# Reading a nanobody interface with a KTSC domain

The target, a KTSC domain-containing protein from Comamonadaceae: MPRQFTAPAALSDKPYVAIQAINVESNQVATIGYDAATKTLALTFTRGPGHVYHYPNVEPELHAEFMAAESKGKFFGEHIKPLPFDKFPARTNATTRSGGEATA

The starting binder, a nanobody: EVQLVESGGGLVQPGGSLTLSCAASGFTVSSYSMAWYRQAPGKKRELVAAIFQNGQTIYMDSVKGRFTISRDNAKNSVYLQMNSLRAEDTAVYYCARLPTSSSSRRSWGQGTLVTVSS

In silico complex, binder last:
């Protein structure tokens, strides 16, 4: 049996609705965006192909705490990573020049 | 000692404007993320707007386009410009310094009452 490459988590079949995101200073998280009307958090990461992750049902307070956190990577792992998400292909607007420029 | 003192609340007619001020002491506002929250009678305190260390801002959906958060580093102060006020904006408004880690706590001011009524 030929070795199959395990595909990354499946891309969502839901319609993509772009969410404006900003570059952040982190070794792990490249961009963070949030749509208050739909309570959807949008992330991209510094590693991988630049897929956009949408986390539904994120309260504005959690988004604000994420943006305020000194370590975005630690906050992501503790509070966001366990949440359900939809994954979309990389987008030009969602992958601005990233927070891949790490702060010292 | 960290202190946050809100001012500028009052009674205003629907469609009117107010500017809330938050004077901070014991820390430098530009070194932290700052926010305004509000609490209407019988409701939970909710985020209204935040300004982060890098200067970027967020707003709750119902105030987008009507409210503007800003800071003045020379006065060590944070502001909330509220335009096109509605009855549902009636609340006590609180200035807050947001925590930077799980071991730090949000610091609150005493609040300033905004009443929007004809």
């Amino acid at each position: 049996m030929p070795r199959q490459f395990t595909a990354p988590a499946a891309l969502s079949d839901k319609p993509y609705v772009a969410i404006q995101a900003i570059n952040v200073e982190s070794n792990q998280v490249a961009t963070i965006g949030y749509d208050a009307a739909t309570k959807t958090l949008a992330l991209t990461f510094t590693r991988g192909p630049g897929h956009v992750y949408h986390y539904p049902n994120v309260e504005p307070e959690l988004h604000a705490e994420f943006m305020a956190a000194e370590s975005k990577g630690k906050f992501f792992g503790e509070h966001i990573k366990p949440l359900p998400f939809d994954k979309f292909p990389a987008r030009t607007n969602a992958t601005t020049r990233s927070g891949g420029e790490a702060t010292a | 000692e960290v202190q946050l003192v809100e001012s500028g609340g009052g009674l205003v007619q629907p469609g009117g404007s107010l500017t809330l001020s938050c004077a901070a002491s014991g820390f430098t506002v530009s070194s932290y993320s700052m926010a305004w929250y509000r609490q209407a009678p019988g409701k939970k305190r909710e985020l209204v707007a935040a300004i982060f260390q890098n200067g970027q801002t967020i707003y709750m959906d119902s105030v987008k386009g009507r409210f503007t958060i800003s800071r003045d580093n020379a006065k060590n102060s944070v502001y909330l410009q509220m335009n096109s006020l509605r009855a549902e904006d009636t609340a006590v408004y609180y200035c807050a310094r947001l925590p930077t880690s799980s071991s730090s706590r949000r610091s609150w001011g005493q609040g300033t009452l905004v009443t929007v009524s004809s």

The site is a mostly helical surface where the target's Ala64, Met67 and Ala68 form a nonpolar patch among the acidic Glu61, Glu65 and Glu70. The nanobody covers the patch with Ser33 from CDR1, Phe52 and Ile58 from CDR2, and Leu98 from CDR3. Numbering is sequential along each chain and follows no antibody scheme.

None of these binders has been made or assayed, so every structure and binding effect is a prediction. Each step mutates the baseline, the best design up to that point, and is compared with it.

## CDR3 and CDR1 at the end of the helix

Step 1, T100R, is favored by the calculation. The binder's Thr100 forms a backbone-to-backbone hydrogen bond with target Glu70, and Arg100 forms the same one, so the contacts do not explain the gain. A positive charge may simply suit this acidic surface. Arg100 joins the baseline.

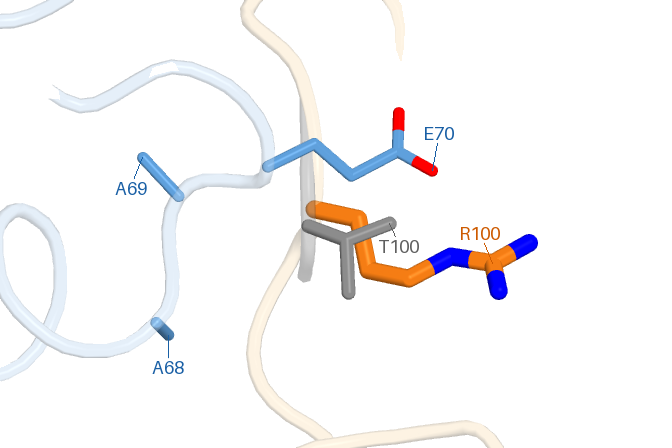
T100R beside target Ala68, Ala69 and Glu70, with the old side chain in gray, the new one in orange and target residues in blue. Each close-up shows one of several predicted models, with close polar atoms joined by dashes; the text follows the consensus of the predictions, so the two can differ.

Step 2, S33G+R106P, scores above the baseline, and both mutations are kept. Ser33 rests against target Ala68, which Gly33 only grazes, and Pro106 trades the salt bridge from Arg106 to target Glu65 for a marginal contact. Two hydrogen bonds appear elsewhere, from binder Gln53 to the backbone of target Ala68 and from binder Ser102 to target Glu78. Removing the side chain at 33 may let the loops settle more favorably, though the two mutations cannot be credited separately.

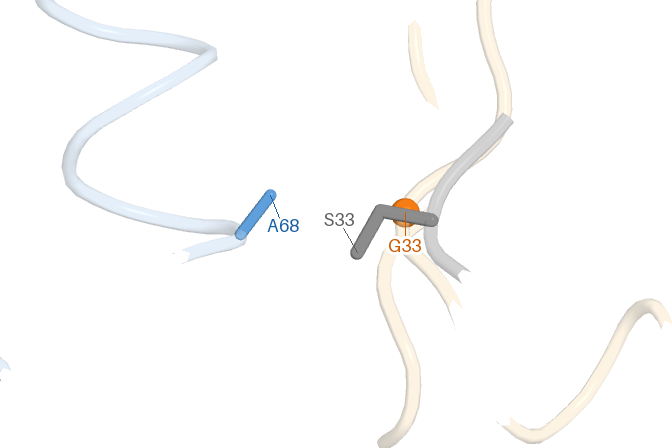
S33G next to target Ala68.

## CDR2 and CDR3 along the helix face

Step 3, T57A+I58M+P106A, scores about level with the baseline, which stays as it is. Met58 lies against target His63 and Ala64 just as Ile58 does, suggesting that either hydrophobic side chain can serve. Position 57 has no lasting contact in either form, and Ala106 drops the faint contact with target Glu65. In the binder's framework, Met60 picks up target Pro60 while Leu47 lets go of target Ala64.

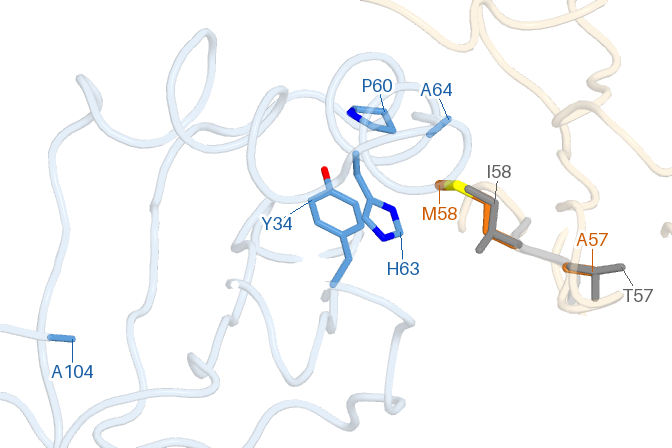
I58M and T57A, with target residues including Pro60, His63 and Ala64.

Step 4, P99V+R100E, is strongly disfavored, and the calculation cannot place the variant reliably on the target. In the baseline, Pro99 brushes target Ala68 and Ala69, and Arg100 holds the backbone bond to Glu70. Glutamate would bring a negative charge close to that acidic residue, while losing proline may loosen CDR3. Either could contribute.

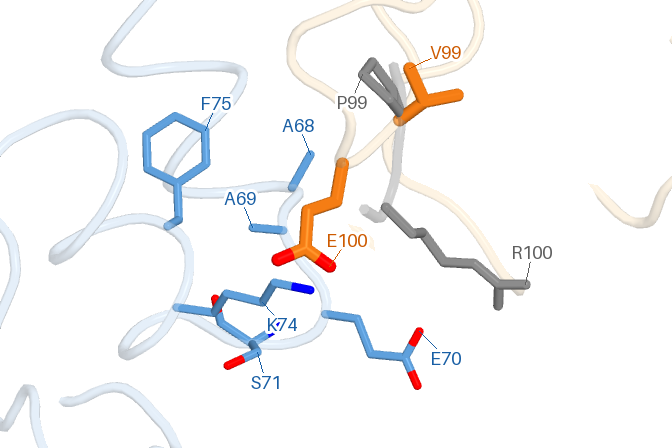
R100E and P99V laid onto the baseline pose, near target Ala68, Ala69, Glu70 and Lys74.

Step 5, Q56L+L98E, gives a much poorer predicted binder, with no dependable binding orientation. The original Gln56 leans on target Ile22, and Leu98 covers target Ala64 and Ala68. Alanine methyl groups offer a carboxylate nothing in return for the water it would shed, which makes Glu98 a plausible cause, although Leu56 may share the blame.

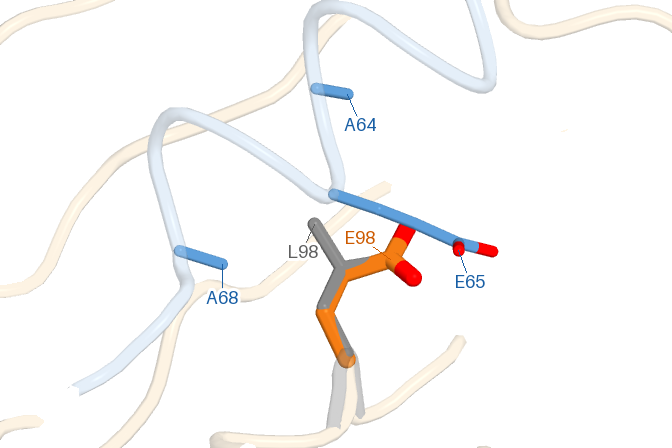
L98E superimposed on the baseline pose, facing target Ala64, Glu65 and Ala68.

Step 6, T57V+L98D, scores far below the baseline and also leaves the complex uncertain. Since Thr57 makes no lasting contact with the target, suspicion falls on position 98. Aspartate would replace leucine's nonpolar cover over target Ala64 and Ala68 with a charge that nearby Glu65 could repel.

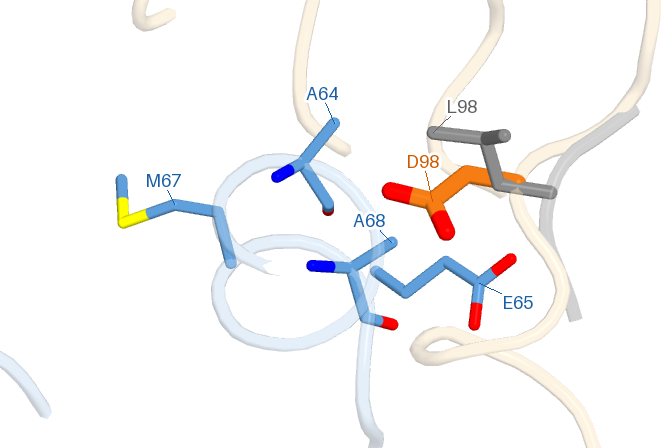
L98D laid onto the baseline pose, with target Ala64, Glu65, Met67 and Ala68.

Step 7, L98M+P99M, is predicted to impair binding. Met98 keeps leucine's contacts with target Ala64 and Ala68 and adds Glu65, while Met99 skims Ala68 and Ala69 as proline does. Binder Arg100 gains packing against target Glu70, but framework residues Tyr37 and Leu47 lose target Glu61 and Ala64, respectively. The longer, more flexible side chains may shift the nanobody, adding CDR3 contact at the framework's expense.

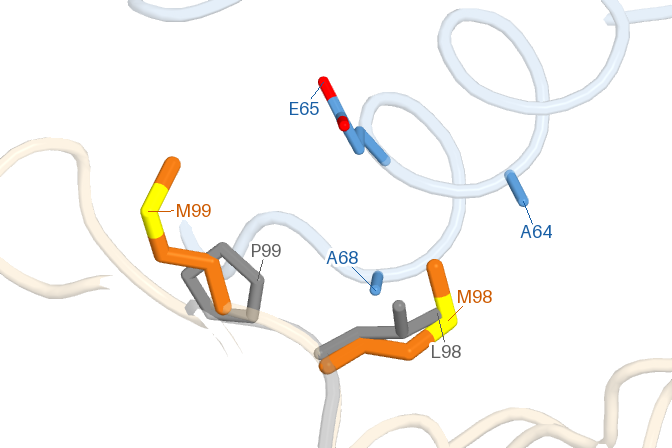
L98M and P99M beside target Ala64, Glu65 and Ala68.

## The CDR3 tip and its neighbors

Step 8, Y59L+S102H+S104G, is predicted to improve binding. Ser102 offers only a hydrogen bond to target Glu78. His102 keeps that bond, nestles against target Lys74, Phe75 and Glu78, and adds a backbone hydrogen bond to His79. Binder Met60 and Pro99 also settle against target Pro60 and Glu65, respectively.

Positions 59 and 104 have no lasting contact before or after, so the likeliest contributor is the histidine, whose ring provides both a flat surface and polar atoms. All three mutations pass into the baseline.

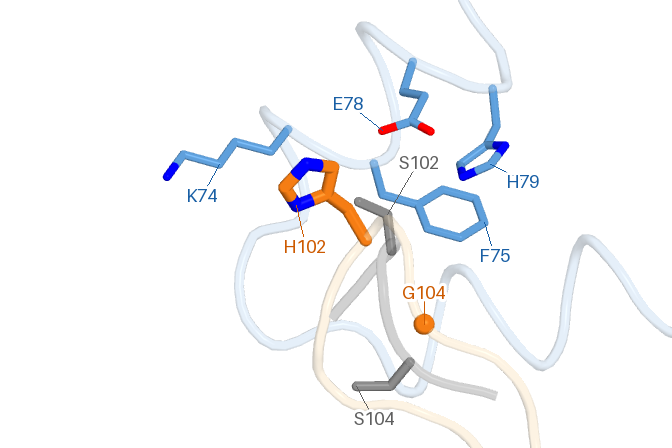
S102H and S104G, with target Lys74, Phe75, Glu78 and His79.

Step 9, G33S+P99A+S103G, is heavily disfavored by the calculation. Ser33 regains its contact with target Ala68, but binder Phe52 loses its own, and Gln53 loses its hydrogen bond to the Ala68 backbone. This mirrors step 2 and suggests that even a small side chain at 33 can hold CDR2 away. The cost may be shared, however: Ala99 gives up proline's contact with target Glu65, and Gly103 loses a glancing one with Glu78.

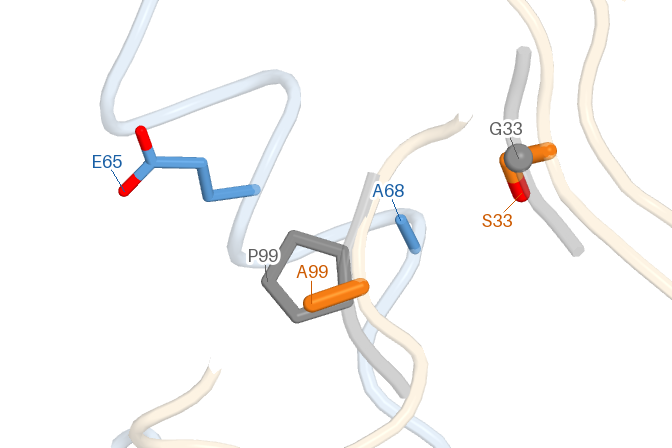
P99A and G33S near target Glu65 and Ala68.

## Around the target's Met67 and Ala68

Step 10, F52W, scores far below the baseline. Phe52 spans target Ala64, Met67 and Ala68, whereas the tryptophan variant cannot be positioned with confidence. As this is a lone mutation, the effect belongs to position 52. Both residues are aromatic, so the likely problem is shape, with the larger double ring unable to fit the space that phenylalanine fills.

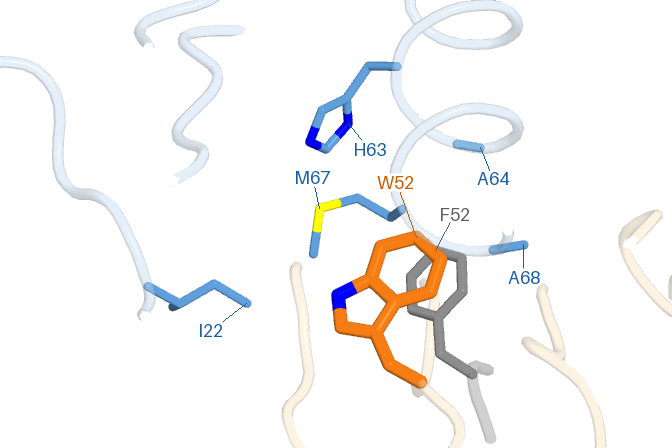
F52W among target Ile22, His63, Ala64, Met67 and Ala68.

Step 11, Q56W+P99V+R100P, is predicted to impair binding severely, and no clear complex emerges. The mutations alter the residues that meet target Ile22, Glu65 and Glu70, respectively. Proline at 100 removes the positive charge and restricts the backbone just where it bonds to Glu70, but its effect cannot be separated from the added bulk at 56 or the valine at 99.

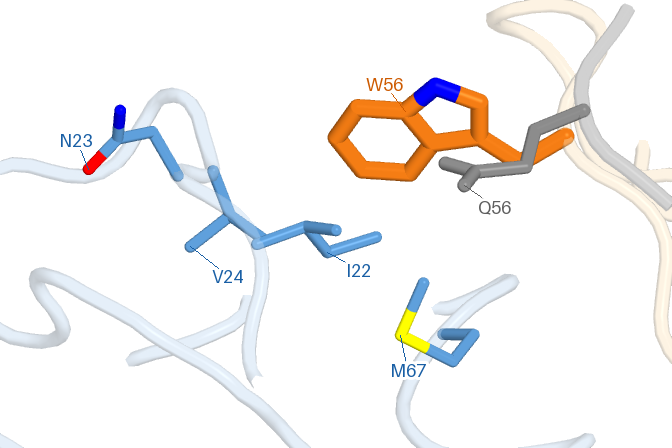
Q56W beside target Ile22, Asn23, Val24 and Met67.

Step 12, L98W+R100S, yields a far poorer predicted binder whose placement is unresolved. Tryptophan may be too large for leucine's seat over target Ala64 and Ala68. Serine could in principle keep the backbone bond to target Glu70, but it gives up the arginine favored in step 1, so both mutations are suspect.

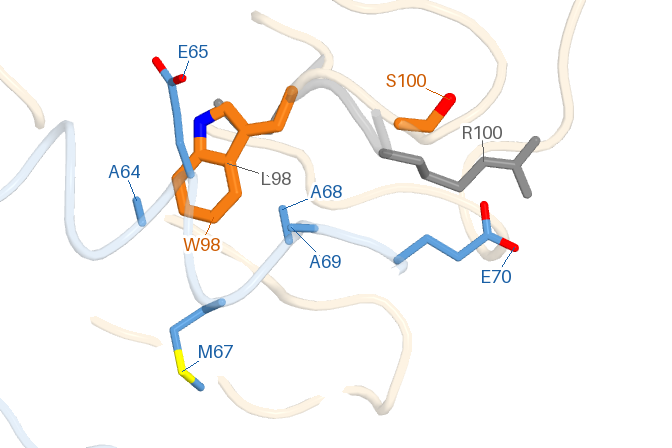
L98W and R100S superimposed on the baseline pose, with target residues including Ala64, Ala68 and Glu70.

Step 13, Q53F, is disfavored by the calculation. Gln53 hydrogen-bonds to the backbone of target Ala68, which a phenyl ring cannot do, and Phe53 finds no lasting contact of its own. Binder Pro99 also loses target Glu65. Arg100 gains packing and a salt bridge with target Glu70, but these evidently do not compensate. Position 53 appears to be valued for its polar amide.

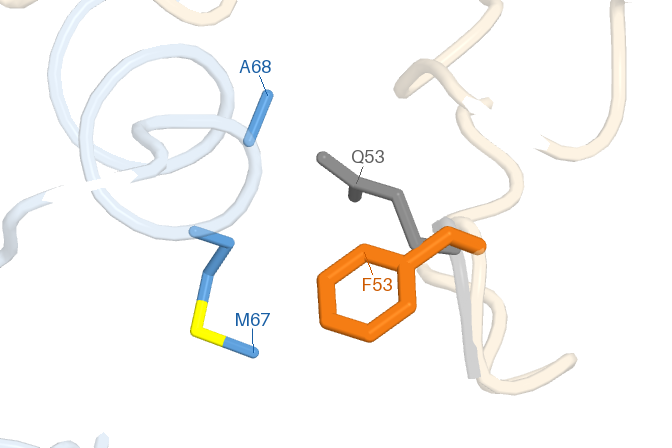
Q53F next to target Met67 and Ala68.

Step 14, Q53M+I58E+L98N, scores far below the baseline, without a trustworthy model of the complex. Each mutation has a plausible cost. Met53 lacks the amide that bonds to target Ala68, Glu58 puts a charge where isoleucine meets target His63 and Ala64, and Asn98 brings a polar group to the alanine patch. Their individual shares are unknown.

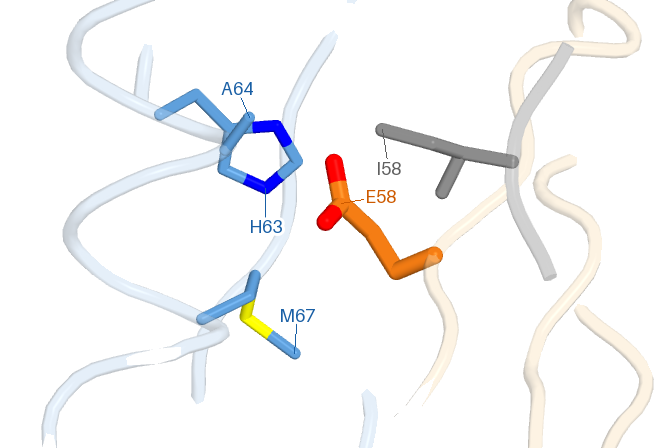
I58E facing target His63, Ala64 and Met67.

## The Lys74 to His79 stretch and the central patch

Step 15, H102L, gives a poorer predicted binder. Leu102 still lies against target Lys74, Phe75 and Glu78, but histidine's hydrogen bonds to Glu78 and His79 are gone. Filling this space with a nonpolar side chain seems insufficient, which supports the idea that His102 contributes to the gain in step 8.

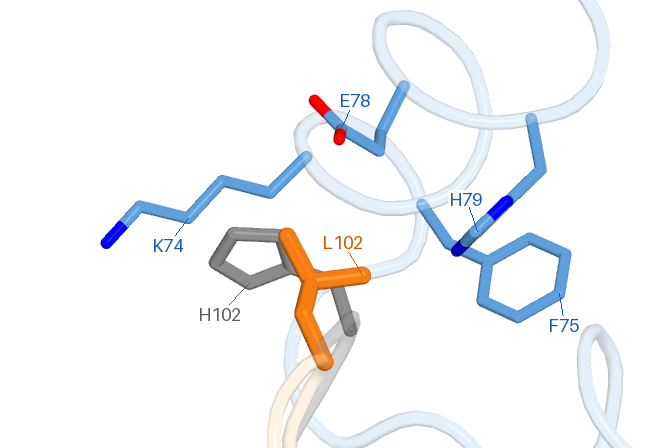
H102L against target Lys74, Phe75, Glu78 and His79.

Step 16, F52M+L98Q, is strongly disfavored and has no well-defined binding mode. Phe52 and Leu98 both cover target Ala64 and Ala68, and Phe52 also reaches Met67. Exchanging a rigid ring for a flexible chain, and leucine for a polar amide, probably weakens the same nonpolar core from two sides.

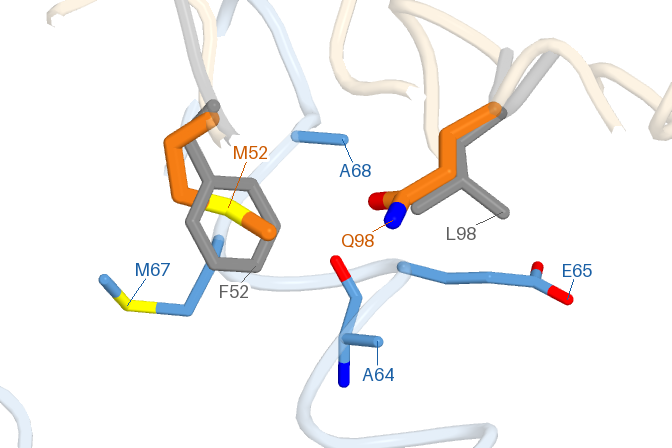
L98Q and F52M laid onto the baseline pose, with target Ala64, Glu65, Met67 and Ala68.

Step 17, S103T, leaves predicted binding about the same and is not carried forward. Ser103 only brushes target Glu78, and Thr103 makes no lasting contact. Binder Pro99 loses target Glu65, and His102 loses its hydrogen bond to target Glu78, which suggests that neither interaction is decisive. The cost of Leu102 may therefore owe more to the His79 bond or to ring shape.

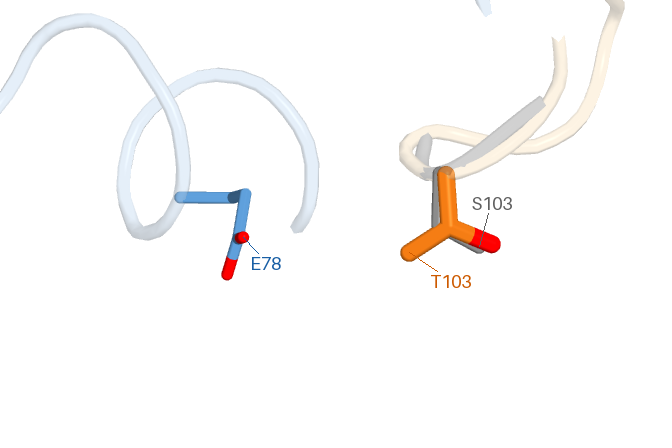
S103T near target Glu78.

Step 18, Q53Y+H102E, is predicted to impair binding greatly, and the variant cannot be placed reliably. Tyr53 removes the amide that bonds to target Ala68, as Phe53 does in step 13. Glu102 would replace the ring lying against target Phe75 with a negative charge beside Glu78, a mismatch that nearby Lys74 may not offset. Both mutations could matter.

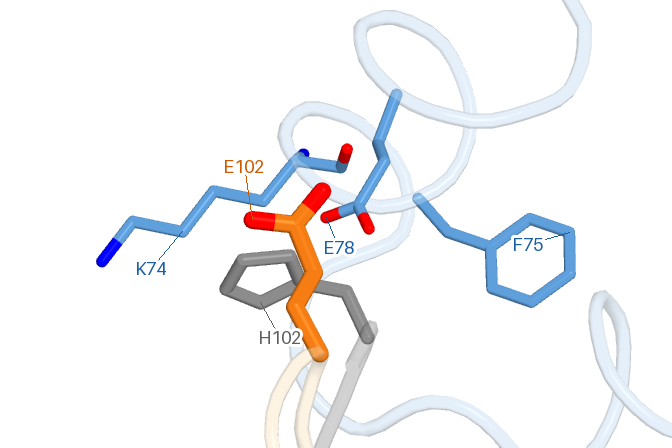
H102E superimposed on the baseline pose, beside target Lys74, Phe75 and Glu78.

## The whole interface

The best design is the baseline set in step 8, which carries S33G+Y59L+T100R+S102H+S104G+R106P. It is a far better predicted binder than the start, and its interface is modelled with confidence.

Its sequence: EVQLVESGGGLVQPGGSLTLSCAASGFTVSSYGMAWYRQAPGKKRELVAAIFQNGQTILMDSVKGRFTISRDNAKNSVYLQMNSLRAEDTAVYYCARLPRSHSGRPSWGQGTLVTVSS

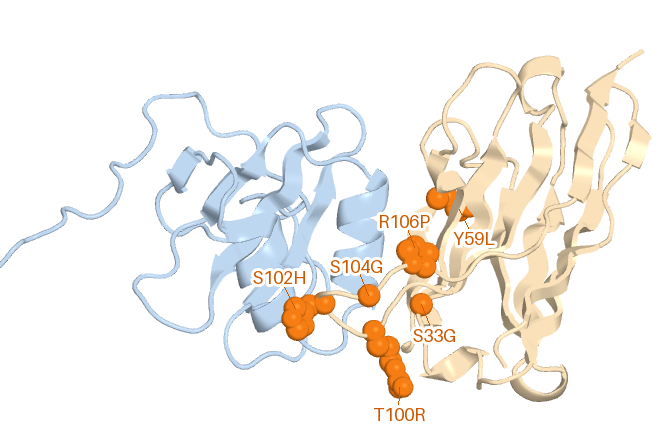
The final complex, with the target in pale blue, the binder in pale orange and the side chains that differ from the start as orange spheres.

Against this target, the predictions favor a closely fitted nonpolar center, with binder Phe52, Ile58 and Leu98 over target Ala64 and its neighbors. Methionine appears acceptable at 58. Every variant that replaces Leu98 scores lower, although none changes it alone. Beside this center, framework residues Tyr37, Leu47 and Met60 cover target Pro60 and Glu61, and Gln56 in CDR2 meets target Ile22.

Around the center, the calculation prefers polar side chains: glutamine at 53 to bond with the target's Ala68 backbone, arginine at 100 near Glu70, and histidine at 102 to combine packing with hydrogen bonding along Lys74 to His79. Glycine at 33 seems to leave room for CDR2, and proline at 99 may steady CDR3, though both readings rest on combined mutations.

The predictions argue against tryptophan at 52, phenylalanine at 53 and leucine at 102, each disfavored on its own. With less certainty, they also warn against polar or oversized residues at 98, and against acidic residues at 58, 98, 100 or 102, where the binder faces a nonpolar patch or a surface already rich in glutamate.